Substitutions in a nanobody against a PilT domain protein

The target was the PilT protein domain protein from Virgisporangium ochraceum.

Target sequence: MSVLVLDTSAIVAFTQGSVDVGEPIAEVRDSGGTILVPVVCVVEAARTVDAAMLHLLTEHPACELVPLTGNEWPMAATTTLMLGRLDLATSLMAAASRGGFVLTGEPLAYGALGEDVVISLGA

Starting nanobody, numbered sequentially along the chain: QVQLVESGGGLVQAGGSLRLSCAASGRTSSINAMGWFRQAPGKEREFVAAIQRLDDSTYYADSVKGRFTISRDNAKNTVYLQMNSLKPEDTAVYYCAAAEKFSREIDRLEKYAYWGQGTQVTVSS

This is the structural model for those sequences.
């Protein structure tokens, strides 16, 4: 079953009604897969997106919120040093732990770490 | 930014088999779908098969179902088209194509942003 992680840019695109986010989400849901929404990515999206729109996503029954837990701090710290951003790090960590892909509008930000795991929203 | 190179075309007798390969290079992390189209002389380019990275879903034109198999290697940058039970009507230039986005309508030509130069497949009777 497919696992799809929405990073910050995908969350923002979802709140803007992007078909490029909607189609892969629909496919994962229809195949019985899971949509993961990292909490750190929601926090970053809240800097520019209305909280009411974010609640529509995070409260949706098809979405599973993924926290950054206390025992994860060493991996999160290491991954953040490599990527420069904690939200990207938590997206990669979620995909790696669950065997899934990260849907993103900024695939280049993941560098070599993202080569096997990111799916682009496109330009 | 993405280059596609086909190989494996040639001349084969009806009932025979052929395997096409398509290697992608460049910014391959941007690719979600790879597939094959074909064009016979005087005809429009038509969809043959595709595979999408998100869920490894495969899609086939009705005219090739059961005879052709698309697959992707472990590196995810090369796709293969195994063509069995070839018929003279399969004669065409076969083009590899790549799309950046997932789509449930991946059999549509306009979804593909990158194209190879084509490889000739000729099936003699």
């Amino acid at each position: 079953m497919s696992v799809l992680v929405l990073d910050t840019s995908a969350i923002v695109a979802f709140t803007q009604g992007s078909v490029d986010v909607g189609e892969p989400i629909a496919e994962v849901r229809d195949s019985g897969g899971t949509i993961l929404v990292p909490v750190v990515c929601v926090v970053e999206a809240a800097r520019t997106v209305d909280a009411a729109m974010l609640h529509l996503l995070t409260e949706h029954p098809a979405c599973e919120l993924v926290p950054l837990t206390g025992n994860e701090w060493p991996m999160a710290a290491t991954t953040t040093l490599m990527l420069g951003r904690l939200d990207l790090a938590t997206s990669l960590m979620a995909a790696a732990s669950r065997g899934g892909f990260v849907l993103t509008g900024e695939p280049l930000a993941y560098g070599a770490l993202g080569e096997d795991v990111v799916i682009s929203l496109g330009a | 930014q993405v280059q596609l190179v086909e190989s494996g075309g040639g001349l084969v007798q009806a009932g025979g088999s052929l395997r096409l390969s398509c290697a992608a290079s460049g910014r391959t992390s941007s690719i979600n779908a790879m597939g094959w189209f074909r064009q016979a002389p005087g005809k429009e380019r038509e969809f043959v098969a595709a595979i999408q990275r998100l869920d490894d879903s495969t899609y086939y034109a009705d005219s090739v179902k059961g005879r052709f198999t698309i697959s992707r290697d472990n590196a995810k940058n090369t796709v293969y088209l195994q063509m069995n039970s070839l018929k003279p009507e399969d004669t065409a230039v076969y083009y590899c194509a790549a799309a950046e986005k997932f789509s449930r309508e991946i059999d549509r030509l306009e979804k593909y942003a990158y194209w190879g130069q084509g490889t000739q497949v000729t099936v003699s009777s």

All structures and outcomes here were predicted computationally, and none was verified by experiment.

The first mutant, Q52D+F102Y+R104K, ranked worse than the starting nanobody. Originally, binder F102 in CDR3 lay against target E23, P24 and E27, binder R104 formed salt bridges with target E27 and D30, and binder Q52 in CDR2 had no consistent partner. The mutant could not be placed reliably, leaving the cause open.

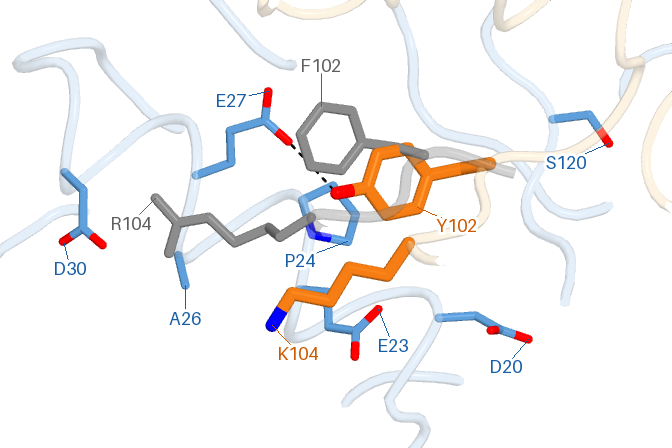
F102Y and R104K near target E23, P24, E27 and D30, with old side chains gray, new ones orange and target residues blue. Dashes in these pictures mark polar contacts in a single prediction; only those that persist from model to model count as bonds in the text.

D55S, in CDR2, ranked far better than the start and became the incumbent. The aspartate had rested against target E27, bringing negative charges together. Serine kept the packing and hydrogen bonded to that glutamate, so the gain probably came from replacing repulsion with a compatible polar contact. Binder S29 also gained a hydrogen bond to the backbone of target E115, and binder R53 moved its hydrogen bond from the backbone of target V118 to that of D116.

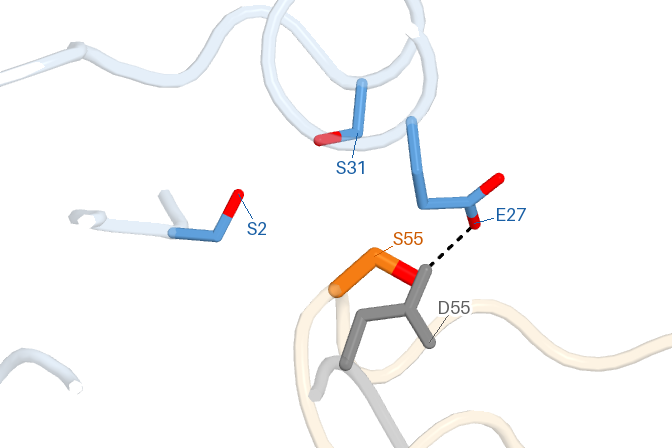
D55S with target S2, E27 and S31.

R104K alone was predicted to be strongly damaging. The binder's arginine had packed along target E23, A26 and E27 while pairing with target E27 and D30. Lysine kept the D30 salt bridge and bonded to E23 through its own backbone, but lost the packing and the E27 bridge. In this pose, positive charge alone apparently could not replace arginine's broad guanidinium group.

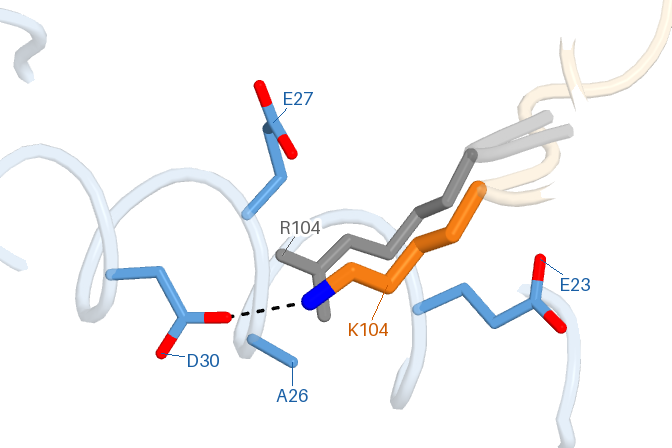
R104K with target E23, A26, E27 and D30.

Q52D+F102Y+R104K, this time on the D55S background, greatly underperformed in silico. No dependable pose emerged to show what became of the CDR3 contacts with the target helix around E23 and E27. R104K had been damaging alone and may have contributed, but the other substitutions could not be judged separately.

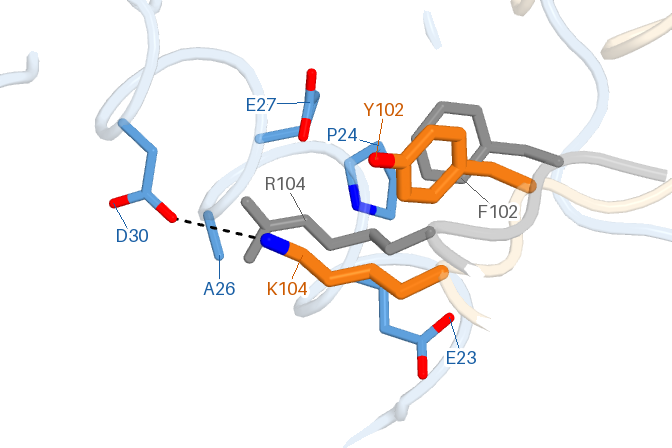
R104K and F102Y beside target E23, P24, E27 and D30.

N32Q+L54M+R104K ranked far worse than the incumbent. Binder Q32 in CDR1 packed against target I119, which the asparagine had only grazed. Binder M54 retained leucine's contacts with target L4, P24, E27, V28 and I119 but lost target F101. Binder K104 kept the salt bridges this time, yet again lacked arginine's packing, suggesting that those bridges were not sufficient.

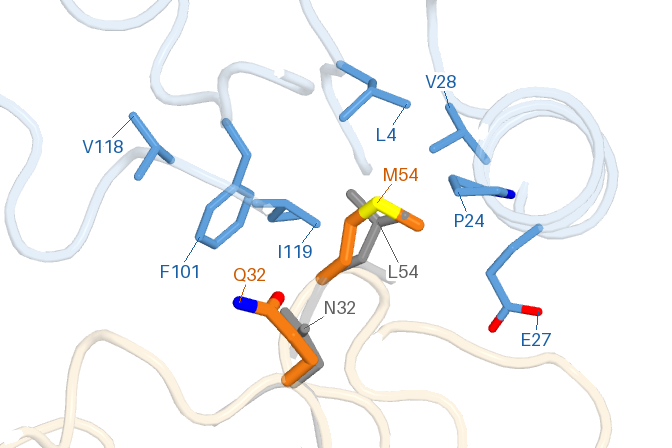
L54M and N32Q with target L4, P24, V28, F101 and I119.

S55G+F102N+S103N was computed to be highly unfavorable, and its placement was uncertain. The binder gave up the hydroxyl bonded to target E27 and the ring covering target E23, P24 and E27. Either loss seemed a likelier cause than the change at binder S103, which had scarcely reached target E23.

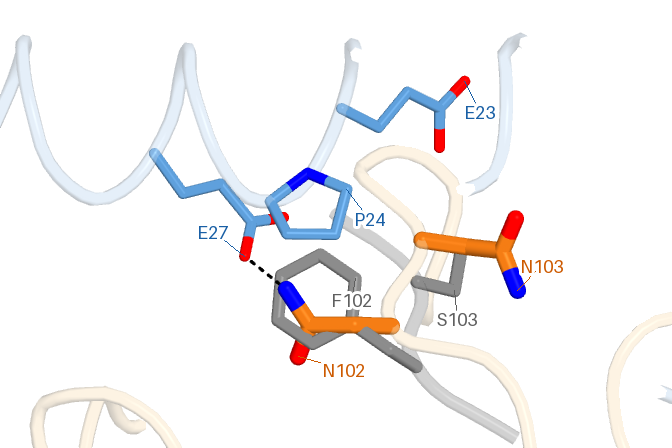
F102N and S103N near target E23, P24 and E27.

I31G+Q52D+F102Y outperformed the incumbent in silico and was carried forward with D55S. Binder Y102 still covered target E23 and P24, but exchanged E27 for I119 and formed a backbone-to-backbone hydrogen bond with target S120. In CDR1, I31 had made no lasting contact, whereas G31 brushed target I119 and neighboring binder S30 also paired with the S120 backbone. Glycine's small size and flexibility may have let the loop approach this strand. Binder D52 put a like charge near target E27, so the gain may have come despite it, although no substitution was isolated.

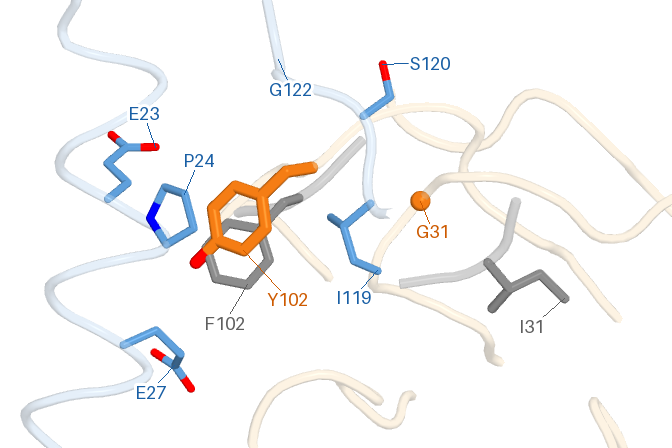
F102Y and I31G with target E23, P24, I119 and S120.

With D52G+S55G+E100W, the nanobody was predicted to bind much more weakly than the new incumbent. The glycines removed both the like charge near target E27 and the hydrogen bond to it, and may have loosened CDR2. Tryptophan added bulk where binder E100 had only skimmed target S120. The modelled complex was too uncertain to separate these effects.

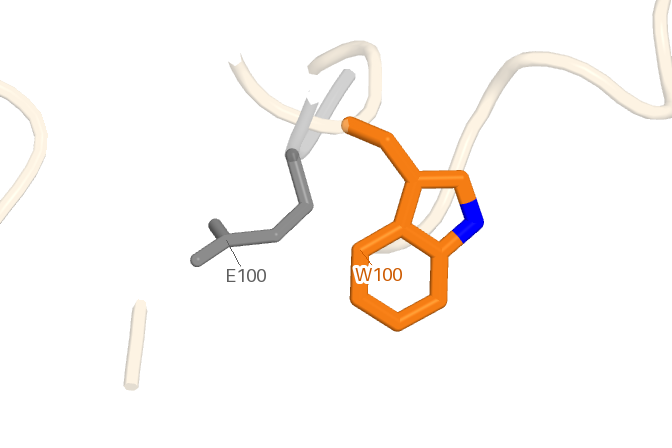
E100W laid onto the earlier design's pose, with no target residue close enough to draw.

S30N+Y102G+R104I ranked far worse and gave no trustworthy pose. Binder S30 and Y102 had both bonded to the backbone of target S120, while binder R104 by now only rested on target E23. Deleting the ring that spanned target E23, P24 and I119 was a plausible cause.

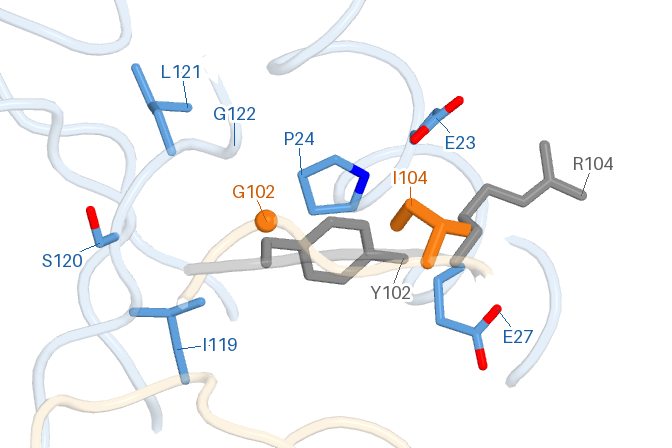
Y102G and R104I laid onto the earlier pose, near target E23, P24, I119 and S120.

G31I+S55T+Y102F underperformed by a wide margin in silico. Binder T55 kept the hydrogen bond to target E27 and extended its packing to target V28 and S31. However, binder I31 made no stable contact, binder F102 returned from target I119 to E27, and the backbone bonds from binder positions 30 and 102 to target S120 disappeared. The reversions thus appeared to undo the strand pairing.

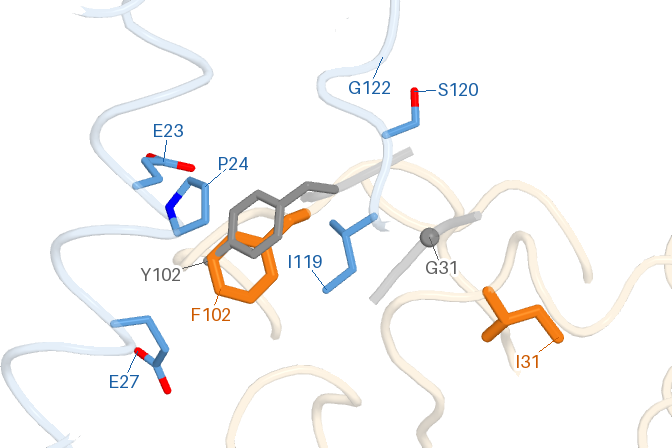
Y102F and G31I with target E23, P24, E27, I119 and S120.

G31L+S55P+K101R was predicted to be very damaging, with no well-defined binding mode. Leucine restored bulk near target I119, and proline could not donate serine's hydrogen bond to target E27. Arginine conserved the charge of binder K101, which had leaned on target G122, but its individual effect was unknown.

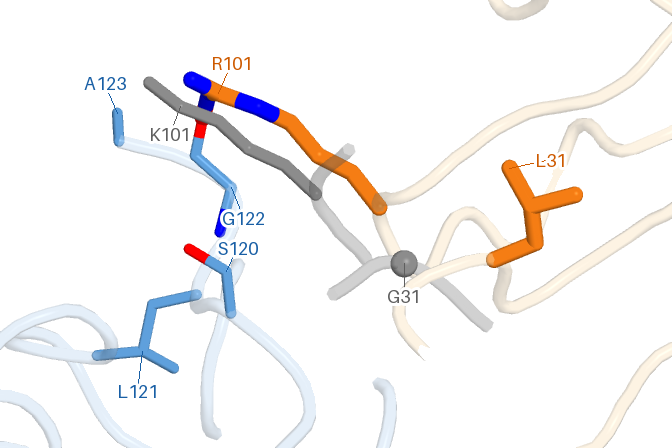
K101R and G31L near target S120, L121, G122 and A123.

The next mutant, N32L+D52N+L54R, ranked far worse and could not be positioned with confidence. Binder L54 had sat against target P24, V28 and F101, a nonpolar patch where burying a charged arginine would probably be costly. That could have masked any benefit from neutralizing binder D52 or changing binder N32 at the edge of target I119.

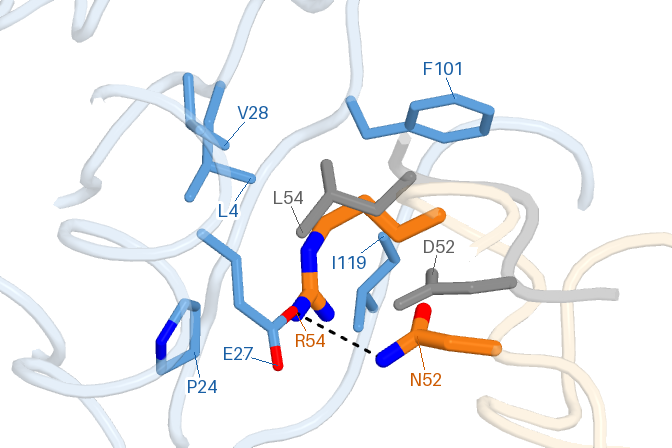
L54R and D52N with target L4, P24, E27, V28 and F101.

L54V+K101S+Y102P was computed to be strongly unfavorable. Its new contacts were unresolved, but valine offered less reach into the nonpolar patch, and serine less surface for target G122. Proline removed both the aromatic ring and the backbone NH at a binder position that had paired with target S120.

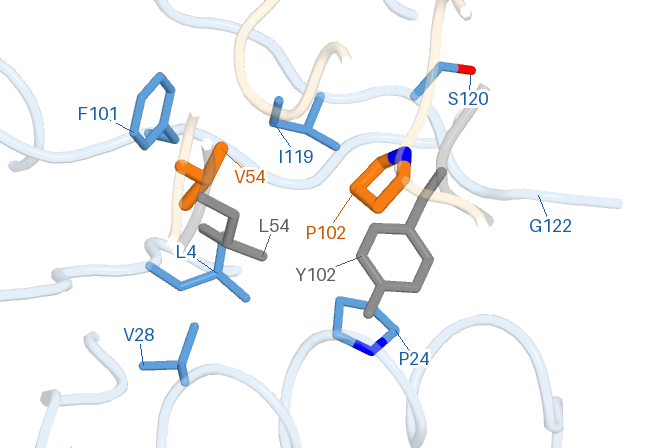
Y102P and L54V laid onto the earlier pose, with target P24, V28, F101, I119 and S120.

For G31T+S55D+Y102F, predicted binding was much weaker and the pose unreliable. The mutant restored the aspartate that had sat close to target E27 and replaced the glycine and tyrosine that had accompanied pairing with target S120. Both renewed repulsion and poorer strand contact may have contributed.

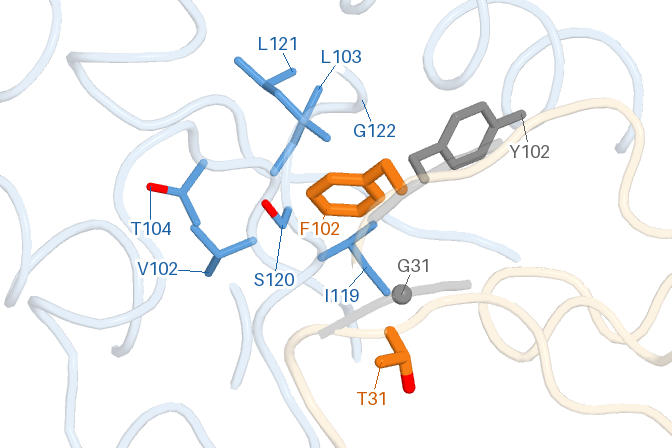
Y102F and G31T laid onto the earlier pose, near target I119, S120, L121 and G122.

S30F+D52S+Y102S ranked far below the incumbent. Binder F30 preserved the main-chain bond to target S120, and binder S52 gained a hydrogen bond to target E27. Binder S102, however, touched only target P24, losing E23, I119 and S120, while binder L54 came away from target F101. The added polar contact apparently did not offset these losses.

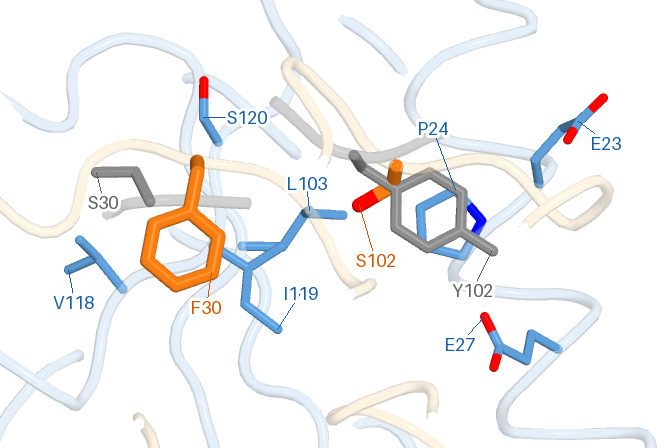
Y102S and S30F with target E23, P24, I119 and S120.

D52R+S55T+R104S was predicted to bind more tightly and became the incumbent. Binder R52 turned the like-charge encounter with target E27 into a salt bridge. Binder T55 kept its hydrogen bond to E27 and added packing on target S31, while binder S104 hydrogen bonded to target E23, where arginine had only packed. Binder Y102 also gained hydrogen bonds to target E27 and the E23 backbone. A better match to this acidic helix was the likely explanation, though the credit could not be divided.

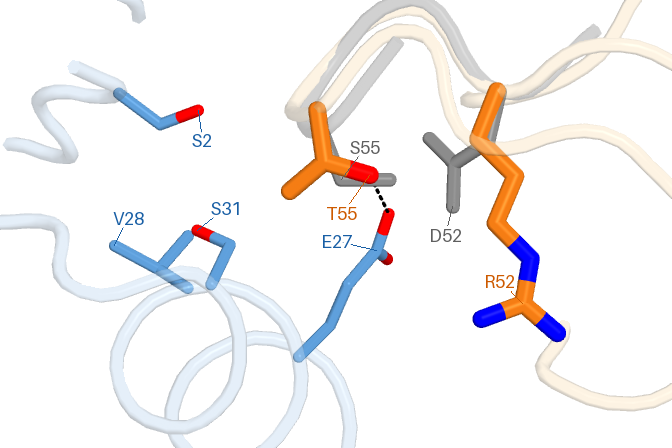
S55T and D52R with target S2, E27, V28 and S31.

G31M was computed to be highly unfavorable. Methionine found no steady partner where glycine had lightly touched target I119. Binder S30 lost its backbone bond to target S120, and binder T28 and R52 lost packing on target D116 and E27, respectively. New contacts, including a backbone bond from binder Y102 to target G122, did not compensate. This isolated substitution supported the inference that CDR1 needed glycine to pair with the strand.

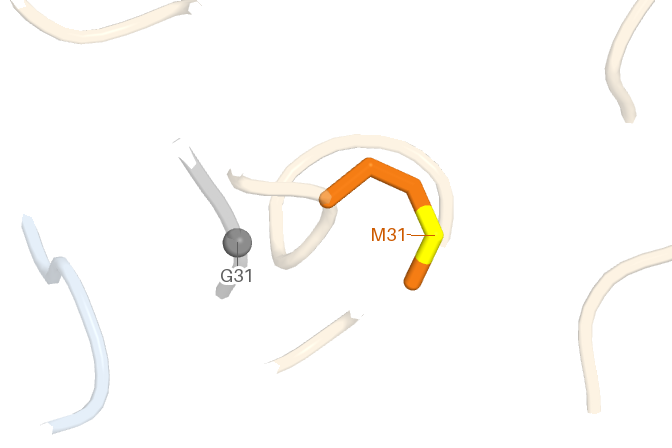
G31M, with no target residue near enough to be shown.

The best design was the incumbent obtained with D52R+S55T+R104S. It differed from the start by I31G+Q52R+D55T+F102Y+R104S, ranked far better, and had a confidently predicted interface.

Final nanobody: QVQLVESGGGLVQAGGSLRLSCAASGRTSSGNAMGWFRQAPGKEREFVAAIRRLTDSTYYADSVKGRFTISRDNAKNTVYLQMNSLKPEDTAVYYCAAAEKYSSEIDRLEKYAYWGQGTQVTVSS

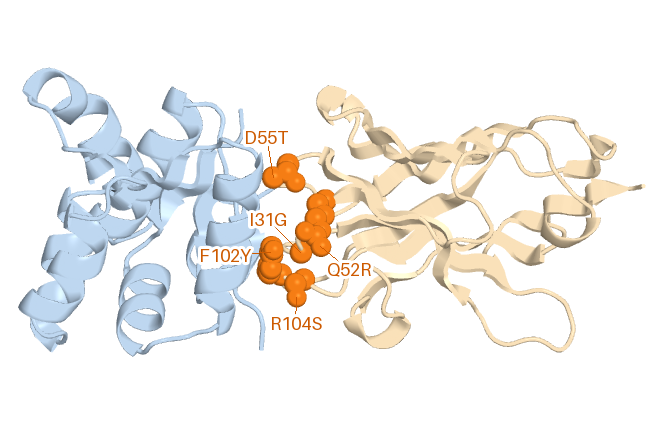
The final complex, with the target pale blue, the binder pale orange and side chains differing from the start as orange spheres.

The predictions favored a binder that engaged the target's acidic helix, nonpolar patch and adjoining strand together. Target E27 was best matched by arginine at binder position 52 and a small hydroxyl side chain at 55. Binder L54 covered target V28, F101 and I119, helped by binder R53, while binder T28 and K101 reached target D116 and G122. Glycine at binder 31 and tyrosine at 102 accompanied backbone pairing with target S120, with the ring spanning helix and strand. At binder 104, arginine beat lysine in the early pose, but serine facing target E23 sufficed in the final combination. The predictions argued against an acid at binder 55 and a bulky side chain at 31 and, less certainly because other substitutions came along, against charging or shortening L54, placing glycine or proline at 55, or removing the ring at 102.